# Substitutions in a minibinder for a GreA/GreB domain protein

The target is the transcription elongation factor GreA/GreB C-terminal domain-containing protein from Actinomycetes.

Target sequence: MSERQTPDADTKRRVVDALTERVREELAATQAKVDSEQAASELDPEDVVRADDQSQADDAGDLKPLLERSASRQQEILDAIEALDFSETDTARPGAVIGFDGDRYVLGVVADAFEVDGITYEGIAPDAPVAAAVDGLSAGDSFPIGTRTVRLDFVI

Starting minibinder: SNYYKEDEKLVKEADELVDFFAYIDPELTIEIFRKYIKKLKNPKFRKELEEEKKRFENRVYLQ

This is the structural model for those sequences.
Amino acid sequence: MSERQTPDADTKRRVVDALTERVREELAATQAKVDSEQAASELDPEDVVRADDQSQADDAGDLKPLLERSASRQQEILDAIEALDFSETDTARPGAVIGFDGDRYVLGVVADAFEVDGITYEGIAPDAPVAAAVDGLSAGDSFPIGTRTVRLDFVI
Amino acid sequence: SNYYKEDEKLVKEADELVDFFAYIDPELTIEIFRKYIKKLKNPKFRKELEEEKKRFENRVYLQ
């Protein structure tokens, strides 16, 4: 039950690679859907004739702008990840992998839970209150989460 | 060729899109539900997807 050791540098590299790959795959899938919506619109000659009359009945055109905005947001997330410094660190800062309460996080990224080697990691967004509370701390330091005081288990 | 066979594909597409965007873009997720509900011909599938949309909206707007 105590086999969850502090991750090492090789594990951190795999975590960052898995995170980056997931975001790239999500972006590629979103862009594929944008392309599919564009192709469907171009193959329907009635779009041109009925665009103004069909705004509610033909939502395909309306969905594409929303998909494009989502793709732009995902690209921003990917760019932010690629701009982070993921080198090893002894203090919590954007780009660190940290642990507390038996859970593991990548600090400074927007990401849902993902697994590496059977262990779950999750992003802590750069503007999250926890990110501010933990900034600059080292393993063994404490910080507040809501009404609780939590101890930082590791930083890498 | 079968009317309802295409609906099975559409439900799978909707589910995959919702899984991708639910926590990334709630507004897009709602539009995905609306688009696919309009495409479905099977009233049972349409009702099921409408109920899923309601559960999603309650989760997003109650928080």

Every structure and binding outcome here is a prediction from a modeled complex, with nothing measured.

## F20H and K35L

Which way does predicted binding move when the starting binder takes on F20H and K35L? Upward, and this variant becomes the working design.

The starting binder cannot be placed reliably on the target, but the variant can. H20, in the binder's first helix, rests against target E26, while L35, in the second helix, sits against target D62, L63 and L66. A pair of target leucines plausibly suits another leucine better than a charged lysine, though the substitutions arrive together and neither can take the credit alone.

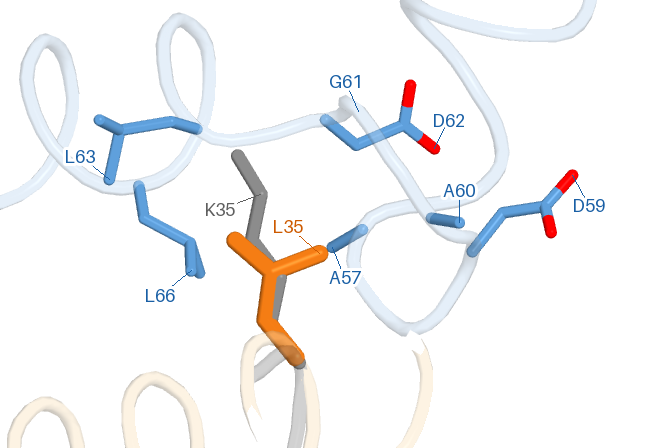
K35L near target D62, L63 and L66, with the old binder laid onto the new pose, the old side chain in gray, the new one in orange and target residues in blue. Throughout, dashed lines are the polar contacts of just the one model drawn; the text goes by what most predictions agree on, which may be fewer bonds.

## I24E

Is it true that the I24E variant and the working design are predicted to bind about equally? No, the variant does worse, so I24 stays.

Binder I24, at the end of the first helix, makes a backbone hydrogen bond to target R73. With glutamate there, no dependable binding arrangement emerges. Glutamate has the same backbone, so that bond alone does not explain the result. The likelier trouble is trading a hydrophobic side chain for a negative charge near target E26 and D112.

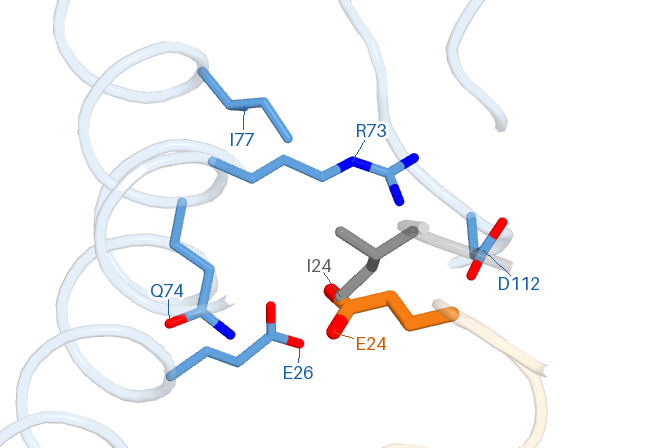
I24E, shown with target E26, R73, Q74, I77 and D112.

## E13K

Does E13K make this a better or a worse binder? A far better one by prediction, and the substitution carries forward.

Binder E13, in the first helix, has no lasting contact with the target, whereas K13 forms a salt bridge with target E37. Reversing the charge probably turns repulsion into attraction. The binder also repositions: its K9 now pairs with target D52, its H20 meets target K33, and its K39 lies against target D62. The benefit may therefore be spread across the interface.

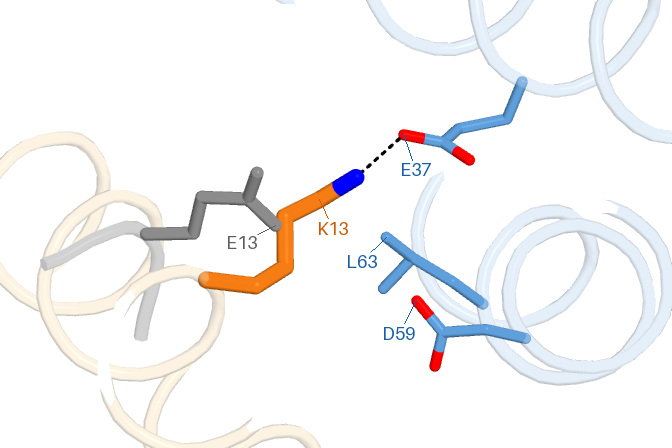
E13K, shown with target E37, D59 and L63.

## E27I

Does E27I hurt predicted binding? No, it helps, and I27 joins the working design.

Binder E27, early in the second helix, forms a salt bridge with target R73. Isoleucine gives that up and leans against the same arginine, while binder E31, a helical turn away, takes over the charge pairing. Arginine has a hydrocarbon stem as well as a charged tip, and the new arrangement may satisfy both.

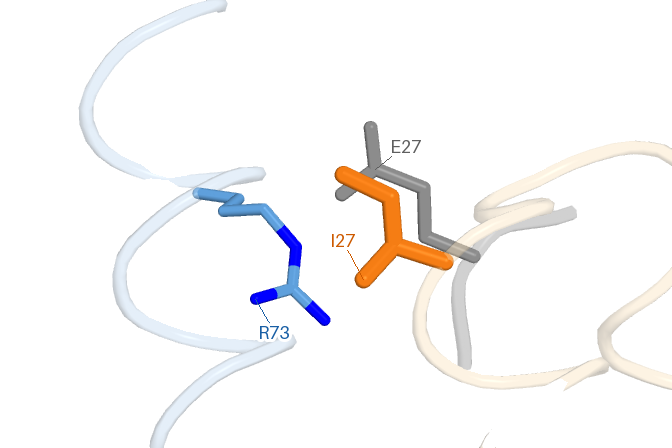
E27I beside target R73.

## Y23G and L35F

How do Y23G and L35F together alter the interaction with the target? The modeled interaction is greatly diminished, and neither is kept.

Binder position 23, in the first helix, only grazes target D112 as either tyrosine or glycine. At position 35, phenylalanine keeps target D62 and L63 but exchanges L66 for G61. The binder shifts, its H20 reaching target A29 and T30 and its L17 moving from target L63 to K33. Meanwhile, binder K9 loses target D52 and binder F21 loses target K33. Glycine may loosen the helix and the ring may fit poorly, but this step cannot separate the effects.

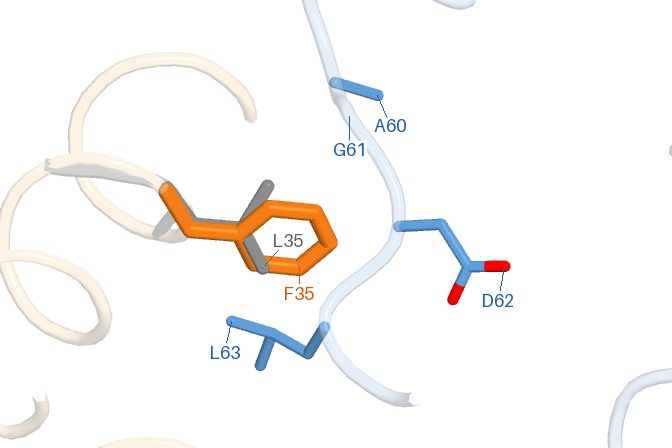
L35F near target A60, G61, D62 and L63, with the old binder laid onto the new pose.

## L35F alone

In which direction does computed binding move with L35F alone? Downward, so the working design keeps L35.

Binder F35 again loses target L66, this time touching D59, D62 and L63. The salt bridges from binder K9 to target D52 and binder E31 to target R73 disappear, as does the hydrogen bond from binder Y36 to target D59. The ring seems too bulky for a site that leucine fits. The drop is smaller than with Y23G included, suggesting that glycine adds harm in that pair.

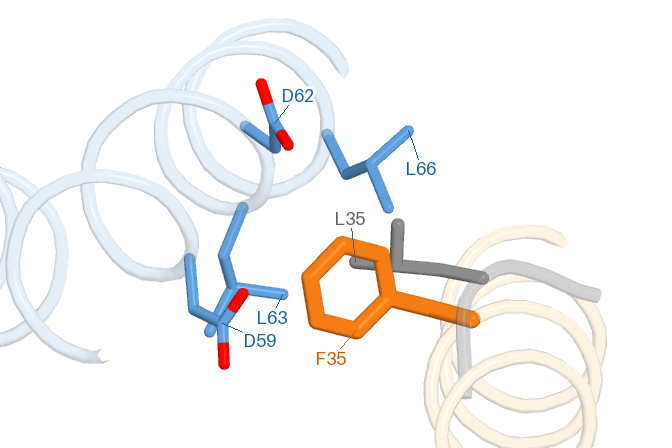
L35F, shown with target D59, D62, L63 and L66.

## L35F and R46K

True or false: with L35F and R46K, the variant is expected to bind about as well as the working design? False; it does worse, and both are dropped.

Binder position 46, in the third helix, has no regular target partner as arginine or lysine. F35 again trades target L66 for D59, and the same polar links from binder K9, E31 and Y36 go missing. Binder L28 gains contact with target L67, but nothing here appears to offset the phenylalanine.

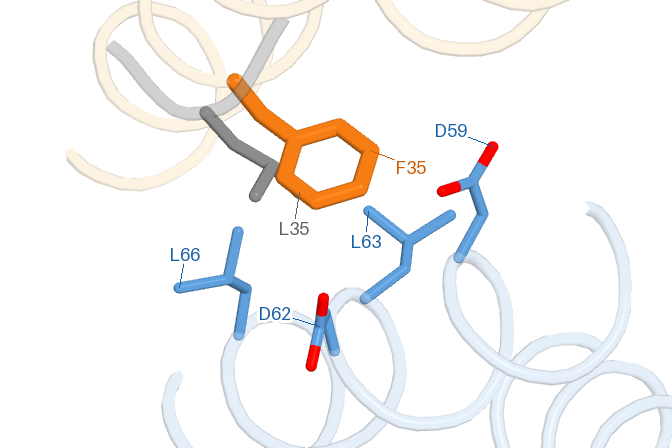
L35F in the variant also carrying R46K, with target D59, D62, L63 and L66.

## H20D and I32L

Would you expect H20D with I32L to give a better or a worse binder? Neither; predicted binding stays comparable, and the working design stands.

Binder D20 lies against target K33, as histidine does, and adds a salt bridge to it. In the second helix, binder I32 brushes target L63 and L66, while L32 brushes only L63. Both substitutions may be neutral, or a gain and a loss may cancel.

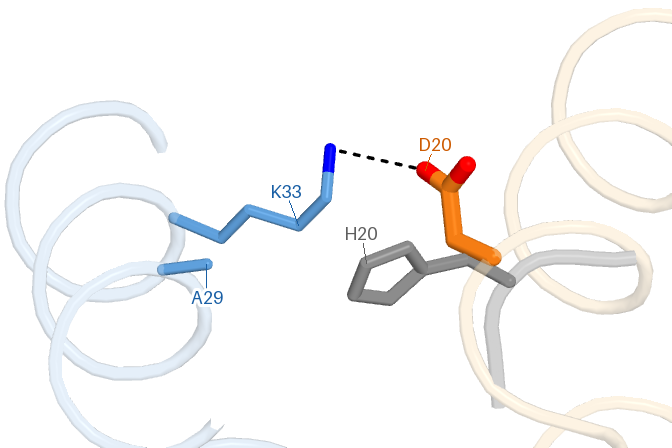
H20D beside target A29 and K33.

## L62G

Does L62G harm the binder's hold on the target? No, predicted binding is essentially unchanged, and the substitution is not adopted.

Binder position 62 lies in a loop near the chain's end, where neither leucine nor glycine engages the target consistently. Removing the side chain presumably takes nothing from the interface.

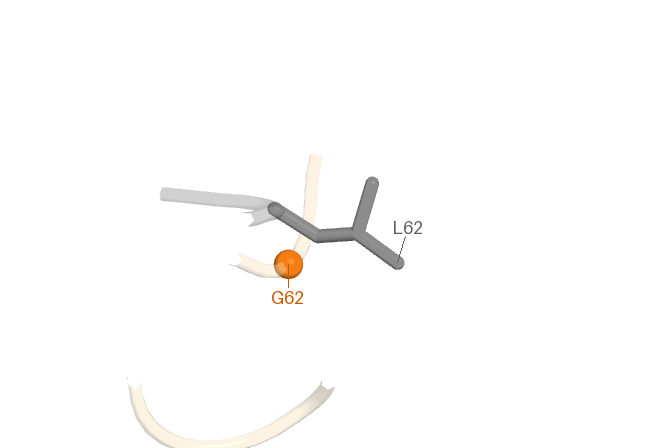
L62G, with no target residue close enough to draw.

## E6N

What does E6N do to the modeled interaction? It leaves its strength about the same, so E6 remains.

Binder E6, early in the first helix, hydrogen-bonds to target S55, which the shorter asparagine only skims. Binder Y36 also loses its hydrogen bond and packing with target D59. These contacts seem to add little, perhaps because water can satisfy the same polar groups.

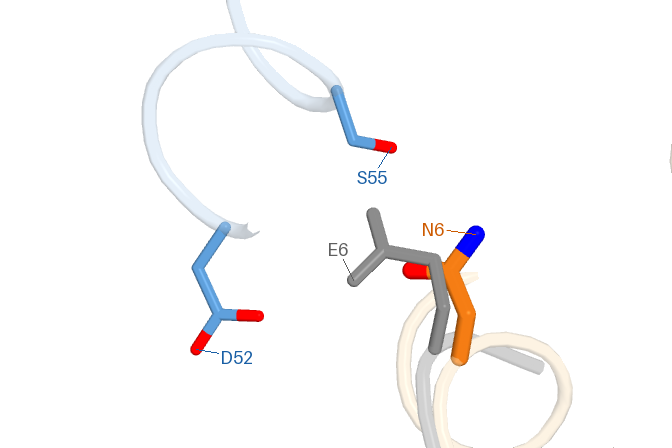
E6N near target D52 and S55.

## F21W

Where does F21W move predicted binding? Nowhere much; it stays about level, and F21 is retained.

Binder F21, in the first helix, nestles against target T30, K33 and L67. Tryptophan keeps these neighbors and adds a hydrogen bond to T30. Elsewhere, binder L28 gains target L67 while binder H20 loses target K33. This site apparently has room for either aromatic side chain, without rewarding the larger.

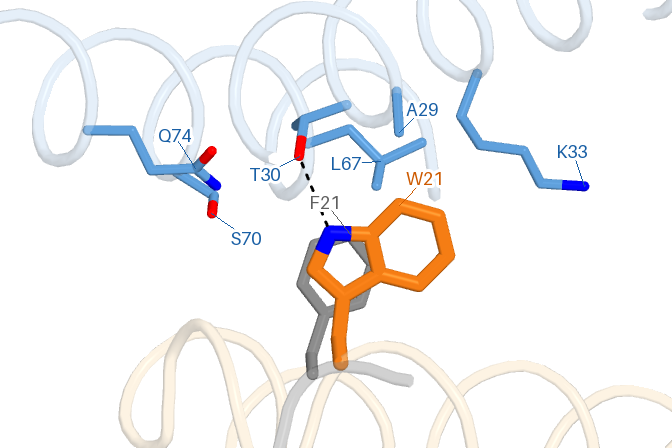
F21W among target residues including T30, K33 and L67.

## L28M

Is it true that the L28M variant and the working design bind about equally in the predictions? Yes, about equally, and L28 stays.

Binder L28, in the second helix, sits against target L66 and S70. Methionine preserves that packing and extends to target L67. A flexible hydrophobic side chain of similar size seems to do the same job.

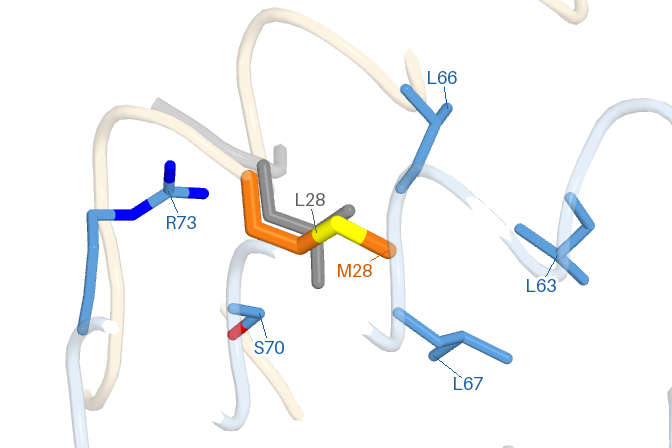
L28M, shown with target L63, L66, L67, S70 and R73.

## K39N

Is the binder better or worse with K39N? Neither; its computed binding is comparable, and the working design keeps K39.

Binder K39, late in the second helix, lies along target D59 and D62 and forms a salt bridge with D62. Asparagine holds on to none of this. The lost contacts would suggest a penalty, but the lysine's attraction may only just repay the cost of shedding water.

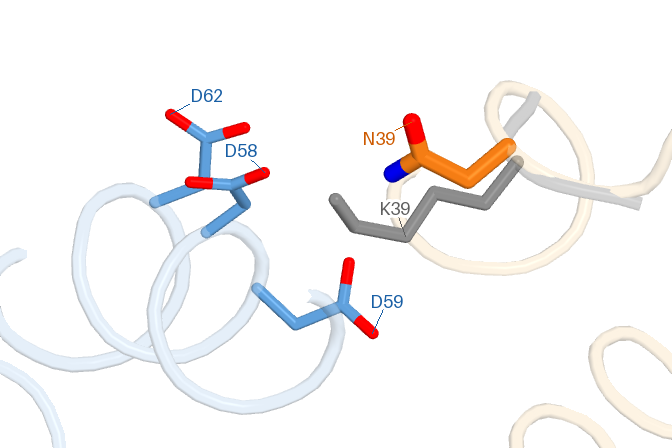
K39N near target D58, D59 and D62.

## L28A and N42D

Do L28A and N42D hurt predicted binding? Yes, severely, and both are discarded.

Binder A28 only just reaches target L66, R69 and S70, giving up leucine's packing. Binder position 42, in a loop, has no stable target contact before or after. The complex rearranges, with binder H20, F21 and Y23 finding target T30, S70 and V110, respectively. Binder I24 leaves target E26, and salt bridges break between binder K9 and target D52 and between binder D25 and target R73.

Lost bulk at position 28 is the likelier cause, although N42D is not tested separately and may contribute.

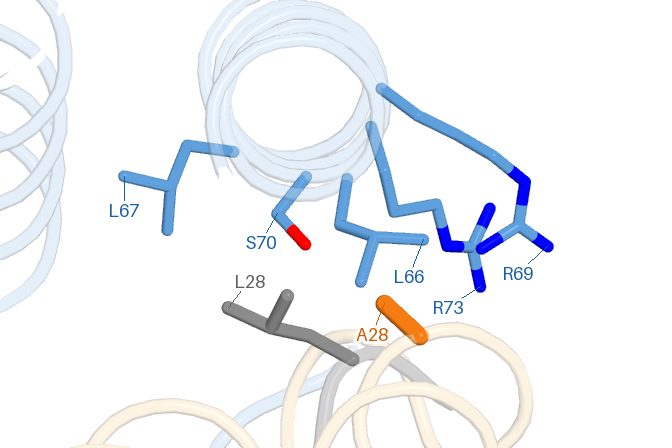
L28A, shown with target L66, L67, R69, S70 and R73.

## L28P

How does L28P change the interaction between binder and target? It is predicted to be much weaker, so L28 is kept.

Where binder L28 fits against target L66 and S70, the proline variant yields no trustworthy placement at all. Proline lacks both leucine's reach and the backbone hydrogen used in helical bonding, so it may remove packing and distort the second helix at once.

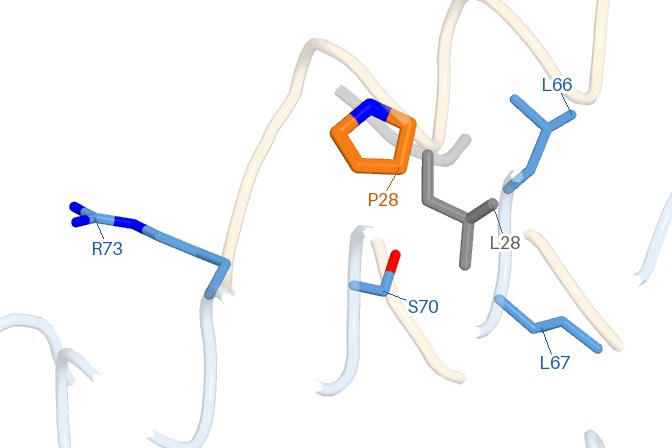
L28P, shown with target L66, L67, S70 and R73.

## I32T

Which way does expected binding go with I32T? Steeply downward, and I32 stays.

Binder I32 makes only glancing contact with target L63 and L66, yet with threonine the binder has no convincing position on the target. Such light contacts do not explain so large a loss. Since leucine is tolerated here alongside H20D, the position may need a sizable hydrophobic side chain to support the binder's fold or shield the interface from water.

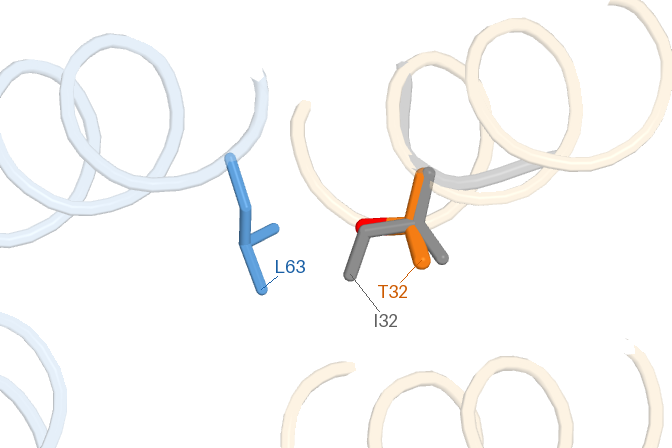
I32T near target L63, with the variant laid onto the earlier design's pose.

## The resulting design

The best design overall carries E13K, F20H, E27I and K35L. It is predicted to bind far better than the start, with a confidently modeled interface.

Final sequence: SNYYKEDEKLVKKADELVDHFAYIDPILTIEIFRLYIKKLKNPKFRKELEEEKKRFENRVYLQ

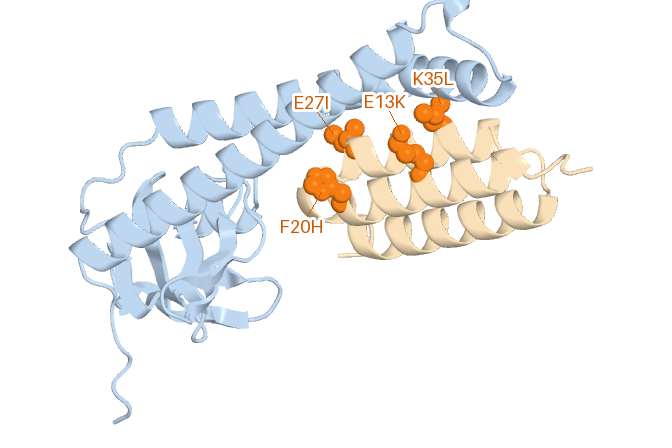
The whole final complex, with the target in pale blue, the binder in pale orange and side chains that differ from the start as orange spheres.

## What this target wants

The predictions favor a hydrophobic center, with binder L17, F21, L28 and L35 covering target L63, L66 and L67. Position 21 accepts phenylalanine or tryptophan, position 28 accepts leucine or methionine, and position 35 prefers leucine to phenylalanine. Beside them, position 32 appears to need isoleucine or something similar.

Around that center, they favor matched charges, most clearly lysine at binder position 13 facing target E37. Binder K9 pairs with target D52, while binder D25 and E31 pair with target R73, though none of these is substituted directly. Nearby, binder positions 24 and 27 do better as isoleucine than as glutamate. The polar contacts at binder positions 6 and 39 look individually dispensable, and extra ones at 20 and 21 bring no evident gain.

The predictions argue against glutamate at binder positions 13 and 24, proline at 28, threonine at 32 and phenylalanine at 35. Glycine at 23 and alanine at 28 are also suspect, although each appears only alongside another substitution.